# Shaping a minibinder against an Alba-like domain

We begin with a helical minibinder of 68 residues, its first two helices lying across a helix and neighbouring strands of the target. That target is the DNA/RNA-binding protein Alba-like domain-containing protein of Ichthyophthirius multifiliis.

Starting binder: DDLFEAAFEVLQQMAQHPDLSPEDLRILPRAFERFLRKFEKDGGDSEKHKAMVEEFEQIIERKIREQR

Target: MSEQQQNQRQQHNSSTINVSRTTTSRTIQTRIKGALNHHEKVTVSGIGSAVENVVQSVAELQQKKLVVIAKTTTNLANQQSQRQSHQLLVELTRGEEFKLGGNQQQEQN

The predicted pose of the binder on its target:
Amino acid sequence: MSEQQQNQRQQHNSSTINVSRTTTSRTIQTRIKGALNHHEKVTVSGIGSAVENVVQSVAELQQKKLVVIAKTTTNLANQQSQRQSHQLLVELTRGEEFKLGGNQQQEQN
Amino acid sequence: DDLFEAAFEVLQQMAQHPDLSPEDLRILPRAFERFLRKFEKDGGDSEKHKAMVEEFEQIIERKIREQR
């Protein structure tokens, strides 16, 4: 039982943002930027038709050099009765233009 | 329009990831196709965007055929 928290840097520090098909790119981007102020890595996850929202939000942030794609993973839903739901997980880190702390808040505020 | 090119770059980076199997690669062009559908009502460079999607699909299908 002693190792459950000895190195839980992923489960503890990992910020996972789950995207639904109704979550807008702007909302996703705001959450990613907020999470990157507190974590070195943020994972964005989308399933099915939400995957395009993940791609869009990441593309917009990368275009501004605010994020870097560190890893991409996919899952396929086992129940193909659900029209082959696909899950995309994208792990992001801060990009060259990302600024920690208050000053980058000016662009949003 | 700028966003479509940015999405193409992101999708290409995702496709280069070694963790994706050939079967999983198809998630990427399908997401790009859905992205195209959203932008069709914009009416901008629809032909250009379709060509980009087709190019990406060809890249992915080639990778799938060559994966052995």
């Amino acid at each position: 039982m002693s190792e459950q928290q000895q190195n839980q840097r992923q489960q503890h520090n990992s910020s996972t943002i789950n995207v639904s098909r109704t979550t807008t790119s702007r909302t996703i981007q705001t959450r990613i930027k907020g999470a990157l102020n507190h974590h070195e890595k943020v994972t964005v996850s989308g399933i099915g038709s939400a995957v395009e929202n993940v791609v869009q939000s990441v593309a917009e942030l990368q275009q501004k050099k605010l994020v870097v794609i560190a890893k991409t993973t996919t899952n396929l839903a086992n129940q193909q009765s659900q029209r082959q739901s696909h899950q995309l997980l994208v792990e992001l880190t801060r990009g060259e233009e990302f600024k920690l702390g208050g000053n980058q808040q000016q662009e949003q505020n | 329009d700028d966003l479509f090119e940015a999405a193409f770059e992101v999708l290409q980076q995702m496709a280069q990831h070694p963790d994706l199997s050939p079967e999983d690669l198809r998630i990427l062009p399908r997401a790009f196709e859905r992205f195209l559908r959203k932008f069709e009502k914009d009416g901008g460079d629809s032909e250009k965007h379709k060509a980009m999607v087709e190019e990406f699909e060809q890249i992915i299908e080639r990778k799938i055929r060559e994966q052995r």

Everything here, structures and outcomes alike, is computed, and nothing comes from an assay.

The binder's first helix sets Leu3, Ala6, Val10 and Leu11 along the target's helix, and Met14 against its strands. The binder's loop continues over those strands, and its second helix runs back toward target Val51, Glu52 and Gln56. Each round starts from the baseline, our best design so far, and is judged against it.

## 1. Leucine 11 to asparagine

I'd call leucine 11 to asparagine a heavy loser for predicted binding. Leu11, on the first helix, rests against target Val55, whereas the asparagine version cannot be placed reliably. A polar amide is probably a poor partner for that nonpolar side chain. We keep leucine.

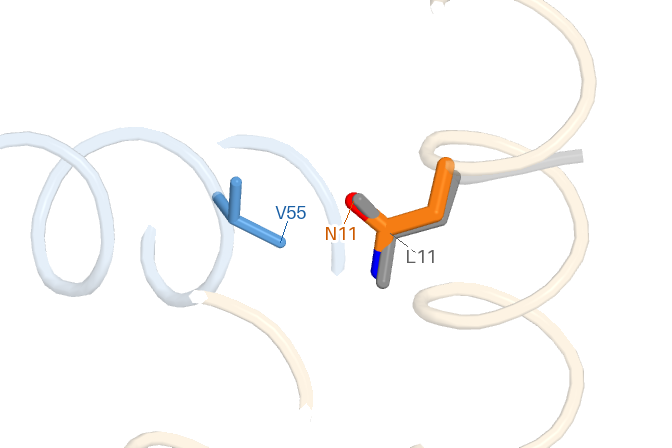
Leucine 11 to asparagine beside target Val55, with the old side chain gray, the new one orange and the target's residues blue. Throughout, dashed lines are the polar contacts of just the one model drawn; a bond that most other predictions lack is treated as absent in the text.

## 2. Glutamine 13 to methionine

Applied to this binder, glutamine 13 to methionine is predicted to be detrimental to binding. Gln13, also on the first helix, only grazes target Gln62 and Ile69, yet with methionine the binder's placement becomes uncertain. This peripheral position may prefer a polar tip, so glutamine stays.

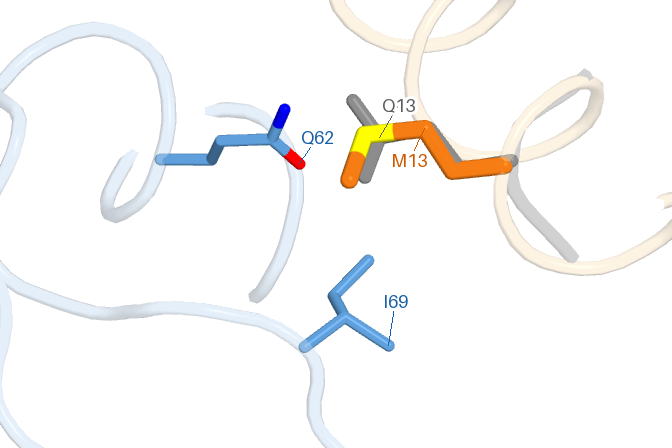
Glutamine 13 to methionine, with target Gln62 and Ile69.

## 3. Glutamine 13 to asparagine

Glutamine 13 to asparagine appears highly detrimental to modelled binding. Again, no dependable pose emerges. Asparagine keeps the amide but is a carbon shorter, so polarity alone is not enough. Perhaps the glutamine we retain offers both the reach and the chemistry to suit target Gln62 and Ile69.

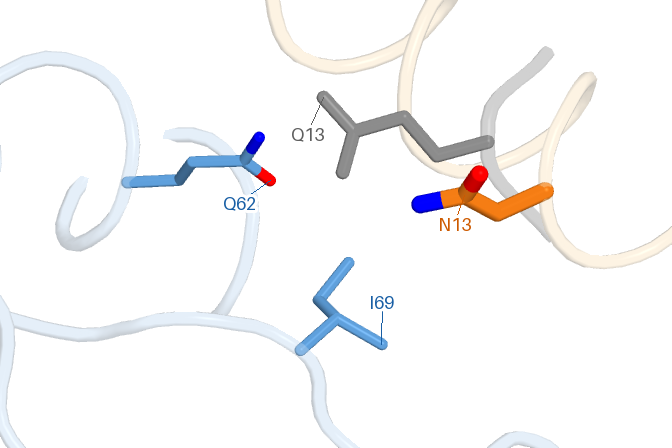
Glutamine 13 to asparagine, with target Gln62 and Ile69.

## 4. Aspartate 2 to serine

I'd call aspartate 2 to serine neutral for predicted binding. At the start of the first helix, a faint contact with target Gln63 becomes a hydrogen bond. Water may compete for that bond, leaving little net gain. The baseline stands.

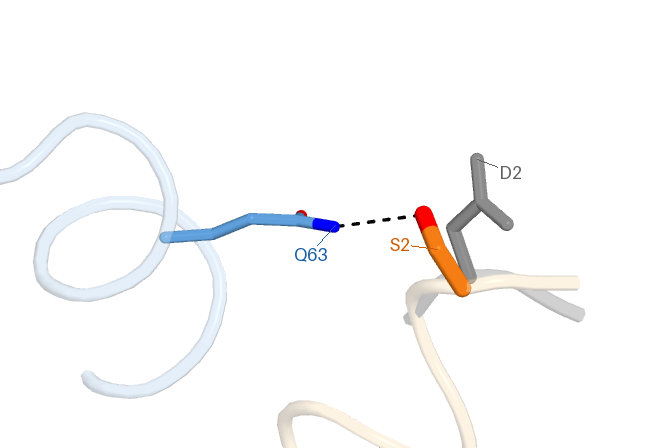
Aspartate 2 to serine, near target Gln63.

## 5. Leucine 11 to tyrosine

Leucine 11 to tyrosine is predicted to be very detrimental to binding. Where leucine sits against target Val55, tyrosine leaves us without a trustworthy arrangement. I suspect its rigid ring and hydroxyl fit poorly between the helices. We discard it.

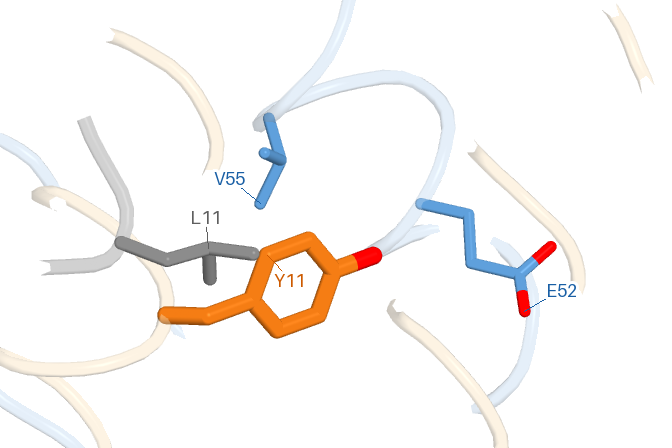
Leucine 11 to tyrosine, with target Glu52 and Val55.

## 6. Leucine 11 to alanine

Leucine 11 to alanine appears severely detrimental to computed binding. Alanine is nonpolar but probably too short to reach target Val55, and the pose is again uncertain. With polar, larger and smaller replacements all faring badly, leucine seems to supply both suitable size and suitable chemistry, and it stays.

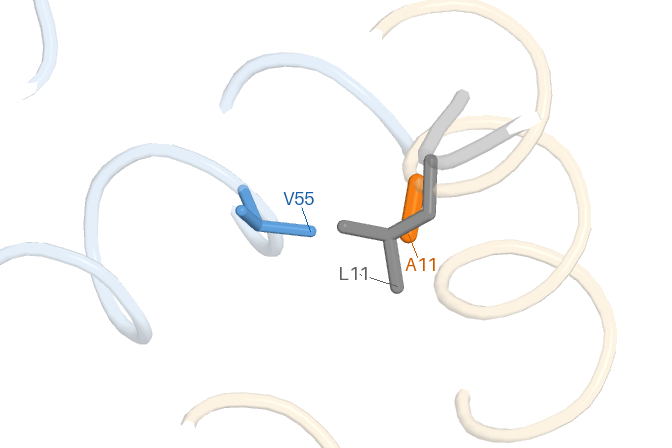
Leucine 11 to alanine, beside target Val55.

## 7. Histidine 17 to serine

I'd call histidine 17 to serine a winner for predicted binding. In the binder's loop, histidine leans on target Lys71 and Thr72. Serine keeps the Thr72 contact and adds a hydrogen bond to that residue's backbone. Its small hydroxyl can plausibly approach the strand more closely, and a backbone makes a steadier partner than a flexible side chain. Ser17 joins the baseline.

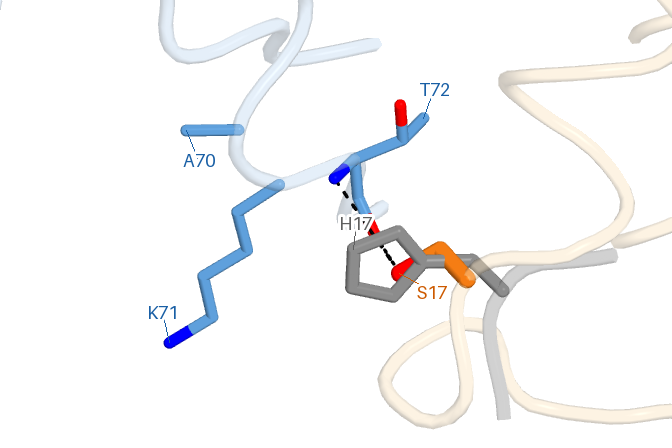
Histidine 17 to serine, with target Ala70, Lys71 and Thr72.

## 8. Isoleucine 27 to methionine

Applied to this baseline, isoleucine 27 to methionine is predicted to be neutral for binding. From the second helix, isoleucine touches target Val51 and His86, while methionine touches Thr74, His86 and Leu88. Binder Lys38 gains a hydrogen bond to target Asn53, but binder Leu20 leaves target Thr74. It looks like an even trade, and we keep isoleucine.

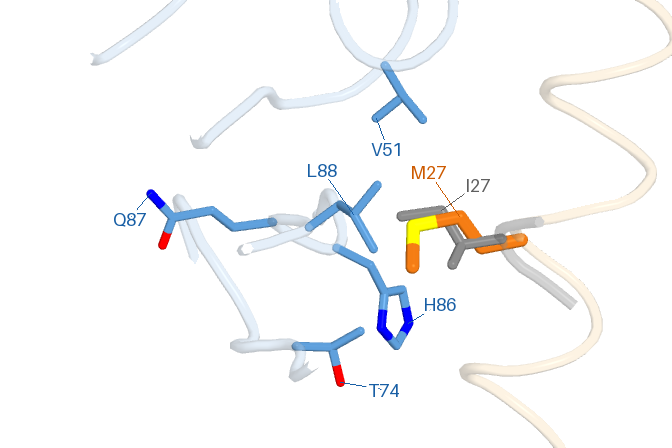
Isoleucine 27 to methionine, among target Val51, Thr74, His86 and Leu88.

## 9. Leucine 3 to arginine

Leucine 3 to arginine appears inconsequential for modelled binding. Early in the first helix, leucine lies against target Gln56 and Glu60, and arginine merely brushes Glu60 despite their opposite charges. Binder Gln13 swaps its contact with target Ile69 for a hydrogen bond to Gln62. Packing at this helix end seems dispensable, and the baseline holds.

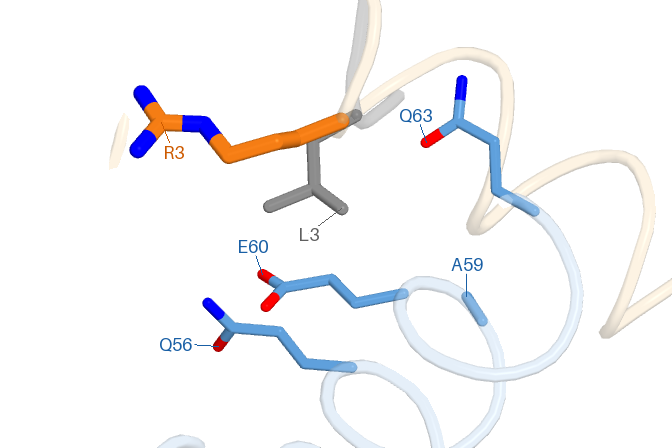
Leucine 3 to arginine, with target Gln56, Ala59, Glu60 and Gln63.

## 10. Aspartate 1 to arginine

I'd call aspartate 1 to arginine neutral for expected binding. The binder's first residue goes from skimming target Gln63 to having no lasting partner, which may be why reversing its charge matters little. Binder Gln13 gains a hydrogen bond to target Gln62, while binder Lys38 loses one to target Gln56. Aspartate stays.

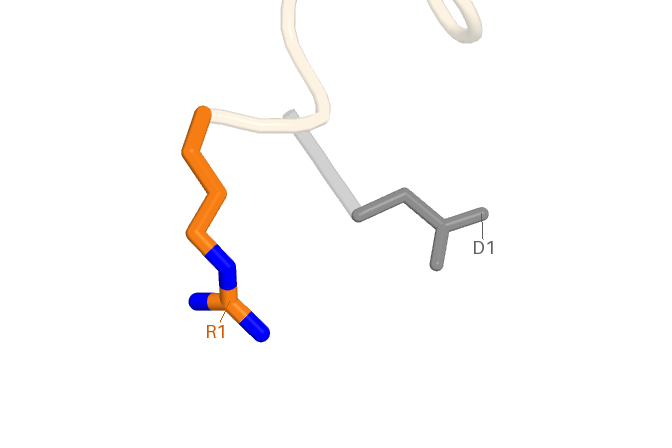
Aspartate 1 to arginine, with the old binder laid onto the new pose and no target residue close enough to draw.

## 11. Arginine 34 to methionine

Here, arginine 34 to methionine is predicted to be detrimental to binding. On the second helix, arginine touches target Ser49. Methionine touches both Ser49 and Glu52, and binder Gln13 gains a hydrogen bond to target Gln62, so the contacts don't explain the decline. Losing a positive charge near the target's acidic Glu52 might. We retain arginine.

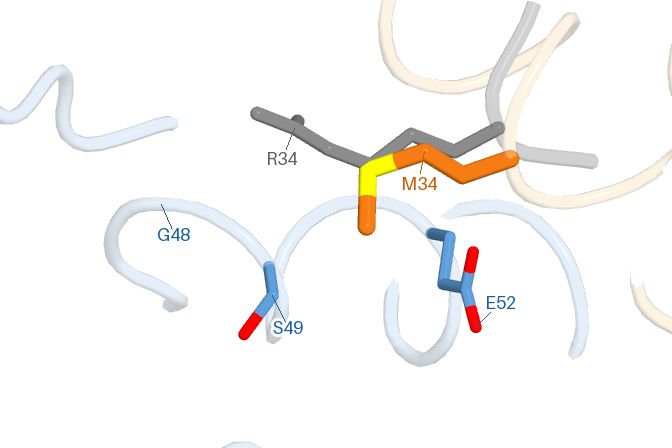
Arginine 34 to methionine, with target Gly48, Ser49 and Glu52.

## 12. Alanine 31 to isoleucine

Alanine 31 to isoleucine appears beneficial to computed binding. Both residues meet target Val51 from the second helix, but the larger, branched side chain probably fills the space better.

Other contacts shift too. Binder Arg34 forms a salt bridge with target Glu52, binder Ile27 reaches target Leu76, and binder Met14 trades target Val55 for Leu88. Binder Gln13 and Leu20 let go of target Ile69 and Thr74, respectively. We carry Ile31 forward.

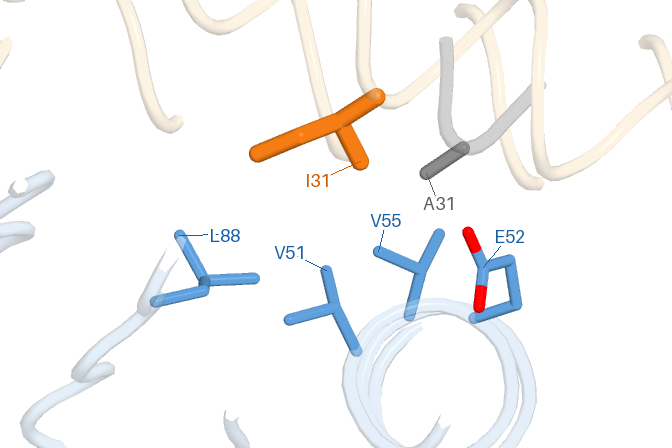
Alanine 31 to isoleucine, among target Val51, Glu52, Val55 and Leu88.

## 13. Aspartate 24 to valine and phenylalanine 39 to alanine

I'd call aspartate 24 to valine with phenylalanine 39 to alanine a big loser for predicted binding. Both lie on the second helix. Valine settles against target Thr74 and His86, where aspartate only skims Thr74. Alanine, however, gives up phenylalanine's contacts with target Glu52 and Gln56, and among other shifts, binder Phe35 loses target Glu52. I suspect the missing ring, though we cannot separate the changes. Neither is kept.

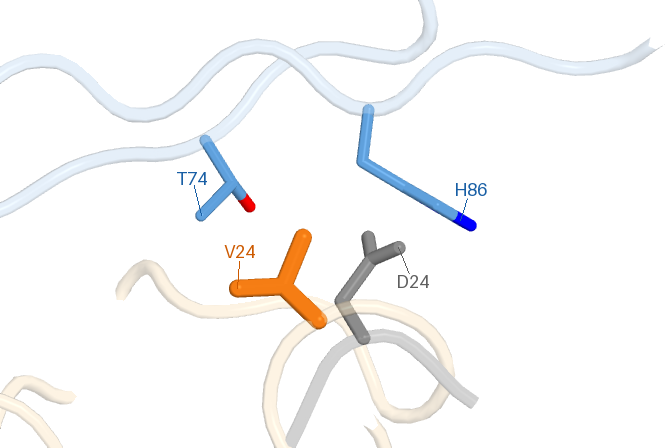
Aspartate 24 to valine near target Thr74 and His86, with the old binder laid onto the new pose.

## 14. Phenylalanine 35 to leucine

Applied to this binder, phenylalanine 35 to leucine is predicted to be strongly detrimental to binding. The ring, on the second helix, spans target Glu52, Val55 and Gln56. Leucine misses Gln56, and binder Ser17 loses its packing against target Thr72. Being hydrophobic is apparently insufficient here, where a broad, flat face may cover the target's helix better. Phenylalanine remains.

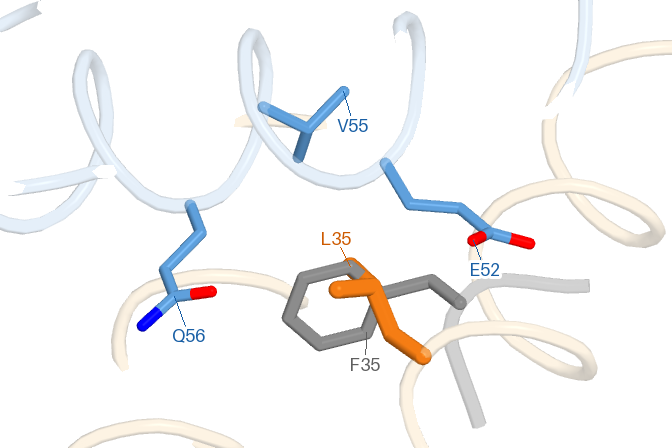
Phenylalanine 35 to leucine, with target Glu52, Val55 and Gln56.

## 15. Glutamate 9 to asparagine and leucine 28 to phenylalanine

Glutamate 9 to asparagine with leucine 28 to phenylalanine appears beneficial to modelled binding. Position 9, on the first helix, makes no persistent target contact either way. On the second helix, Leu28 hardly reaches target Thr74, whereas phenylalanine lies across Thr72, Thr74 and Leu88.

Elsewhere, binder Gln13 regains target Ile69, binder Met14 trades target Leu88 for Val58, and binder Val10 and Ile27 lose target Val58 and Leu76, respectively. Fuller coverage of the strands is a plausible explanation, but neither change is tested alone, so the credit belongs to the pair. Both enter the baseline.

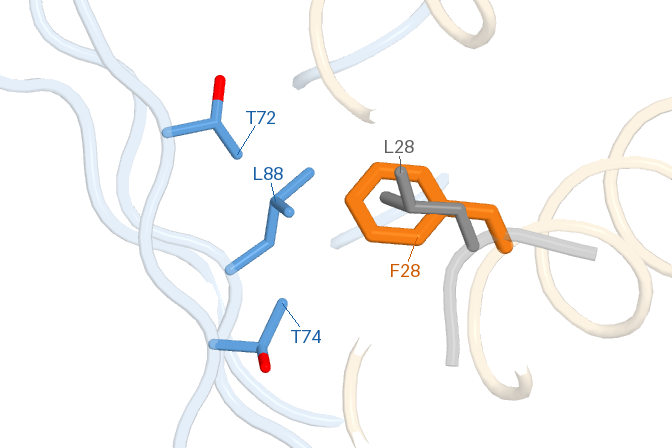
Leucine 28 to phenylalanine, with target Thr72, Thr74 and Leu88.

## 16. Leucine 20 to valine and phenylalanine 56 to leucine

I'd call leucine 20 to valine with phenylalanine 56 to leucine neutral for predicted binding. In the loop, valine firms up glancing contacts with target Thr72 and Thr74. Binder position 56, on the third helix, has no regular target partner before or after. Some first-helix contacts also rearrange, but closer packing brings no clear benefit, and we adopt neither change.

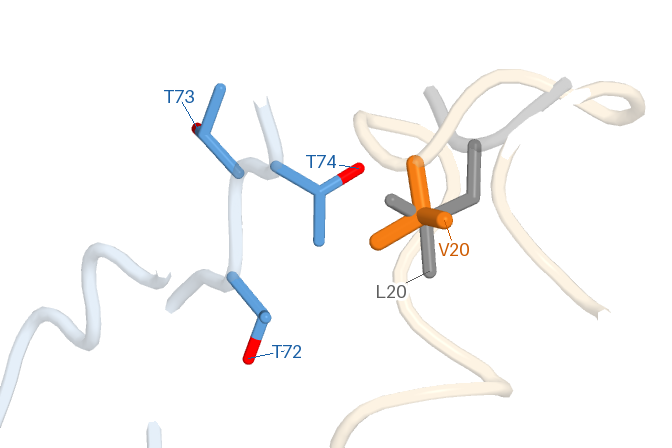
Leucine 20 to valine, with target Thr72, Thr73 and Thr74.

## 17. Leucine 3 to arginine and phenylalanine 35 to arginine

Together, leucine 3 to arginine and phenylalanine 35 to arginine are predicted to be highly detrimental to binding. Binder Arg3 forms a salt bridge with target Glu60, while binder Arg35 forms one with target Glu52 and hydrogen-bonds to Gln56. But the ring's contact with target Val55 disappears, and among other losses, binder Phe28 slips off target Thr72.

Arg3 alone is neutral on an earlier baseline, so suspicion falls on position 35. Salt bridges probably cannot repay the loss of aromatic packing there. We keep neither change.

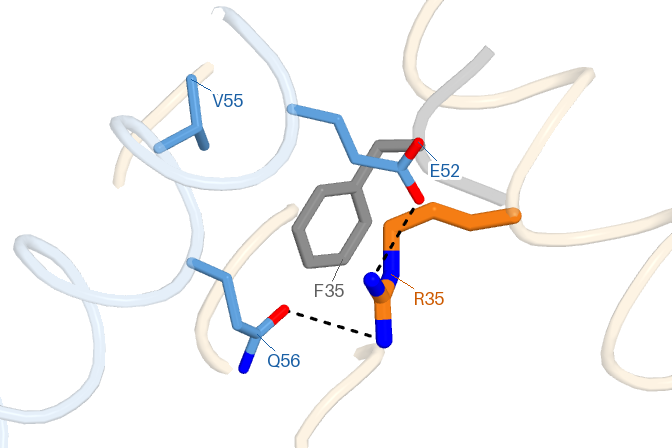
Phenylalanine 35 to arginine, with target Glu52, Val55 and Gln56.

## The resulting design and what the target wants

The best design is the baseline from round 15, predicted to bind far better than the start, with a confidently modelled interface. It carries glutamate 9 to asparagine, histidine 17 to serine, leucine 28 to phenylalanine and alanine 31 to isoleucine.

Final binder: DDLFEAAFNVLQQMAQSPDLSPEDLRIFPRIFERFLRKFEKDGGDSEKHKAMVEEFEQIIERKIREQR

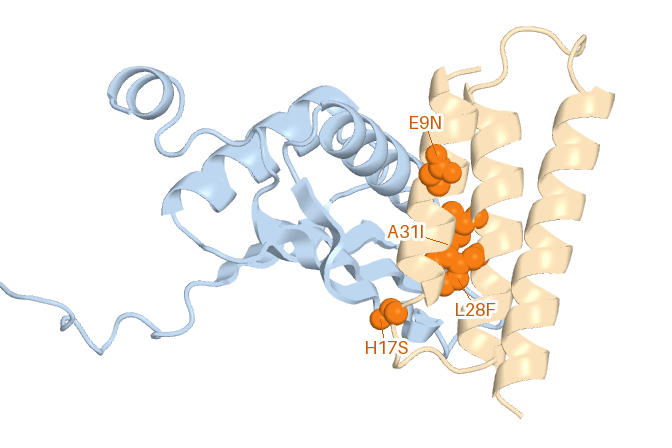
The whole final complex, with the target pale blue, the binder pale orange and side chains that differ from the start as orange spheres.

The predictions favor a well-fitted nonpolar surface against the target's helix: binder Leu11 on target Val55, binder Ile31 on target Val51, and the binder's Phe35 ring across target Glu52, Val55 and Gln56, with binder Phe39 alongside. Binder Val10 and Met14 bridge the target's helix and strands, while binder Phe28 covers the strands themselves. The evidence for Phe28 and Phe39 comes only from paired changes.

Around that surface, they favor particular polar residues on the binder: a small hydroxyl at 17 for the backbone of target Thr72, a positive charge at 34 near target Glu52, and glutamine at 13. The single changes tried at the binder's first three positions matter little.

What they advise against is shrinking, enlarging or adding polarity to binder Leu11, and giving up the ring at binder position 35, even in exchange for a salt bridge.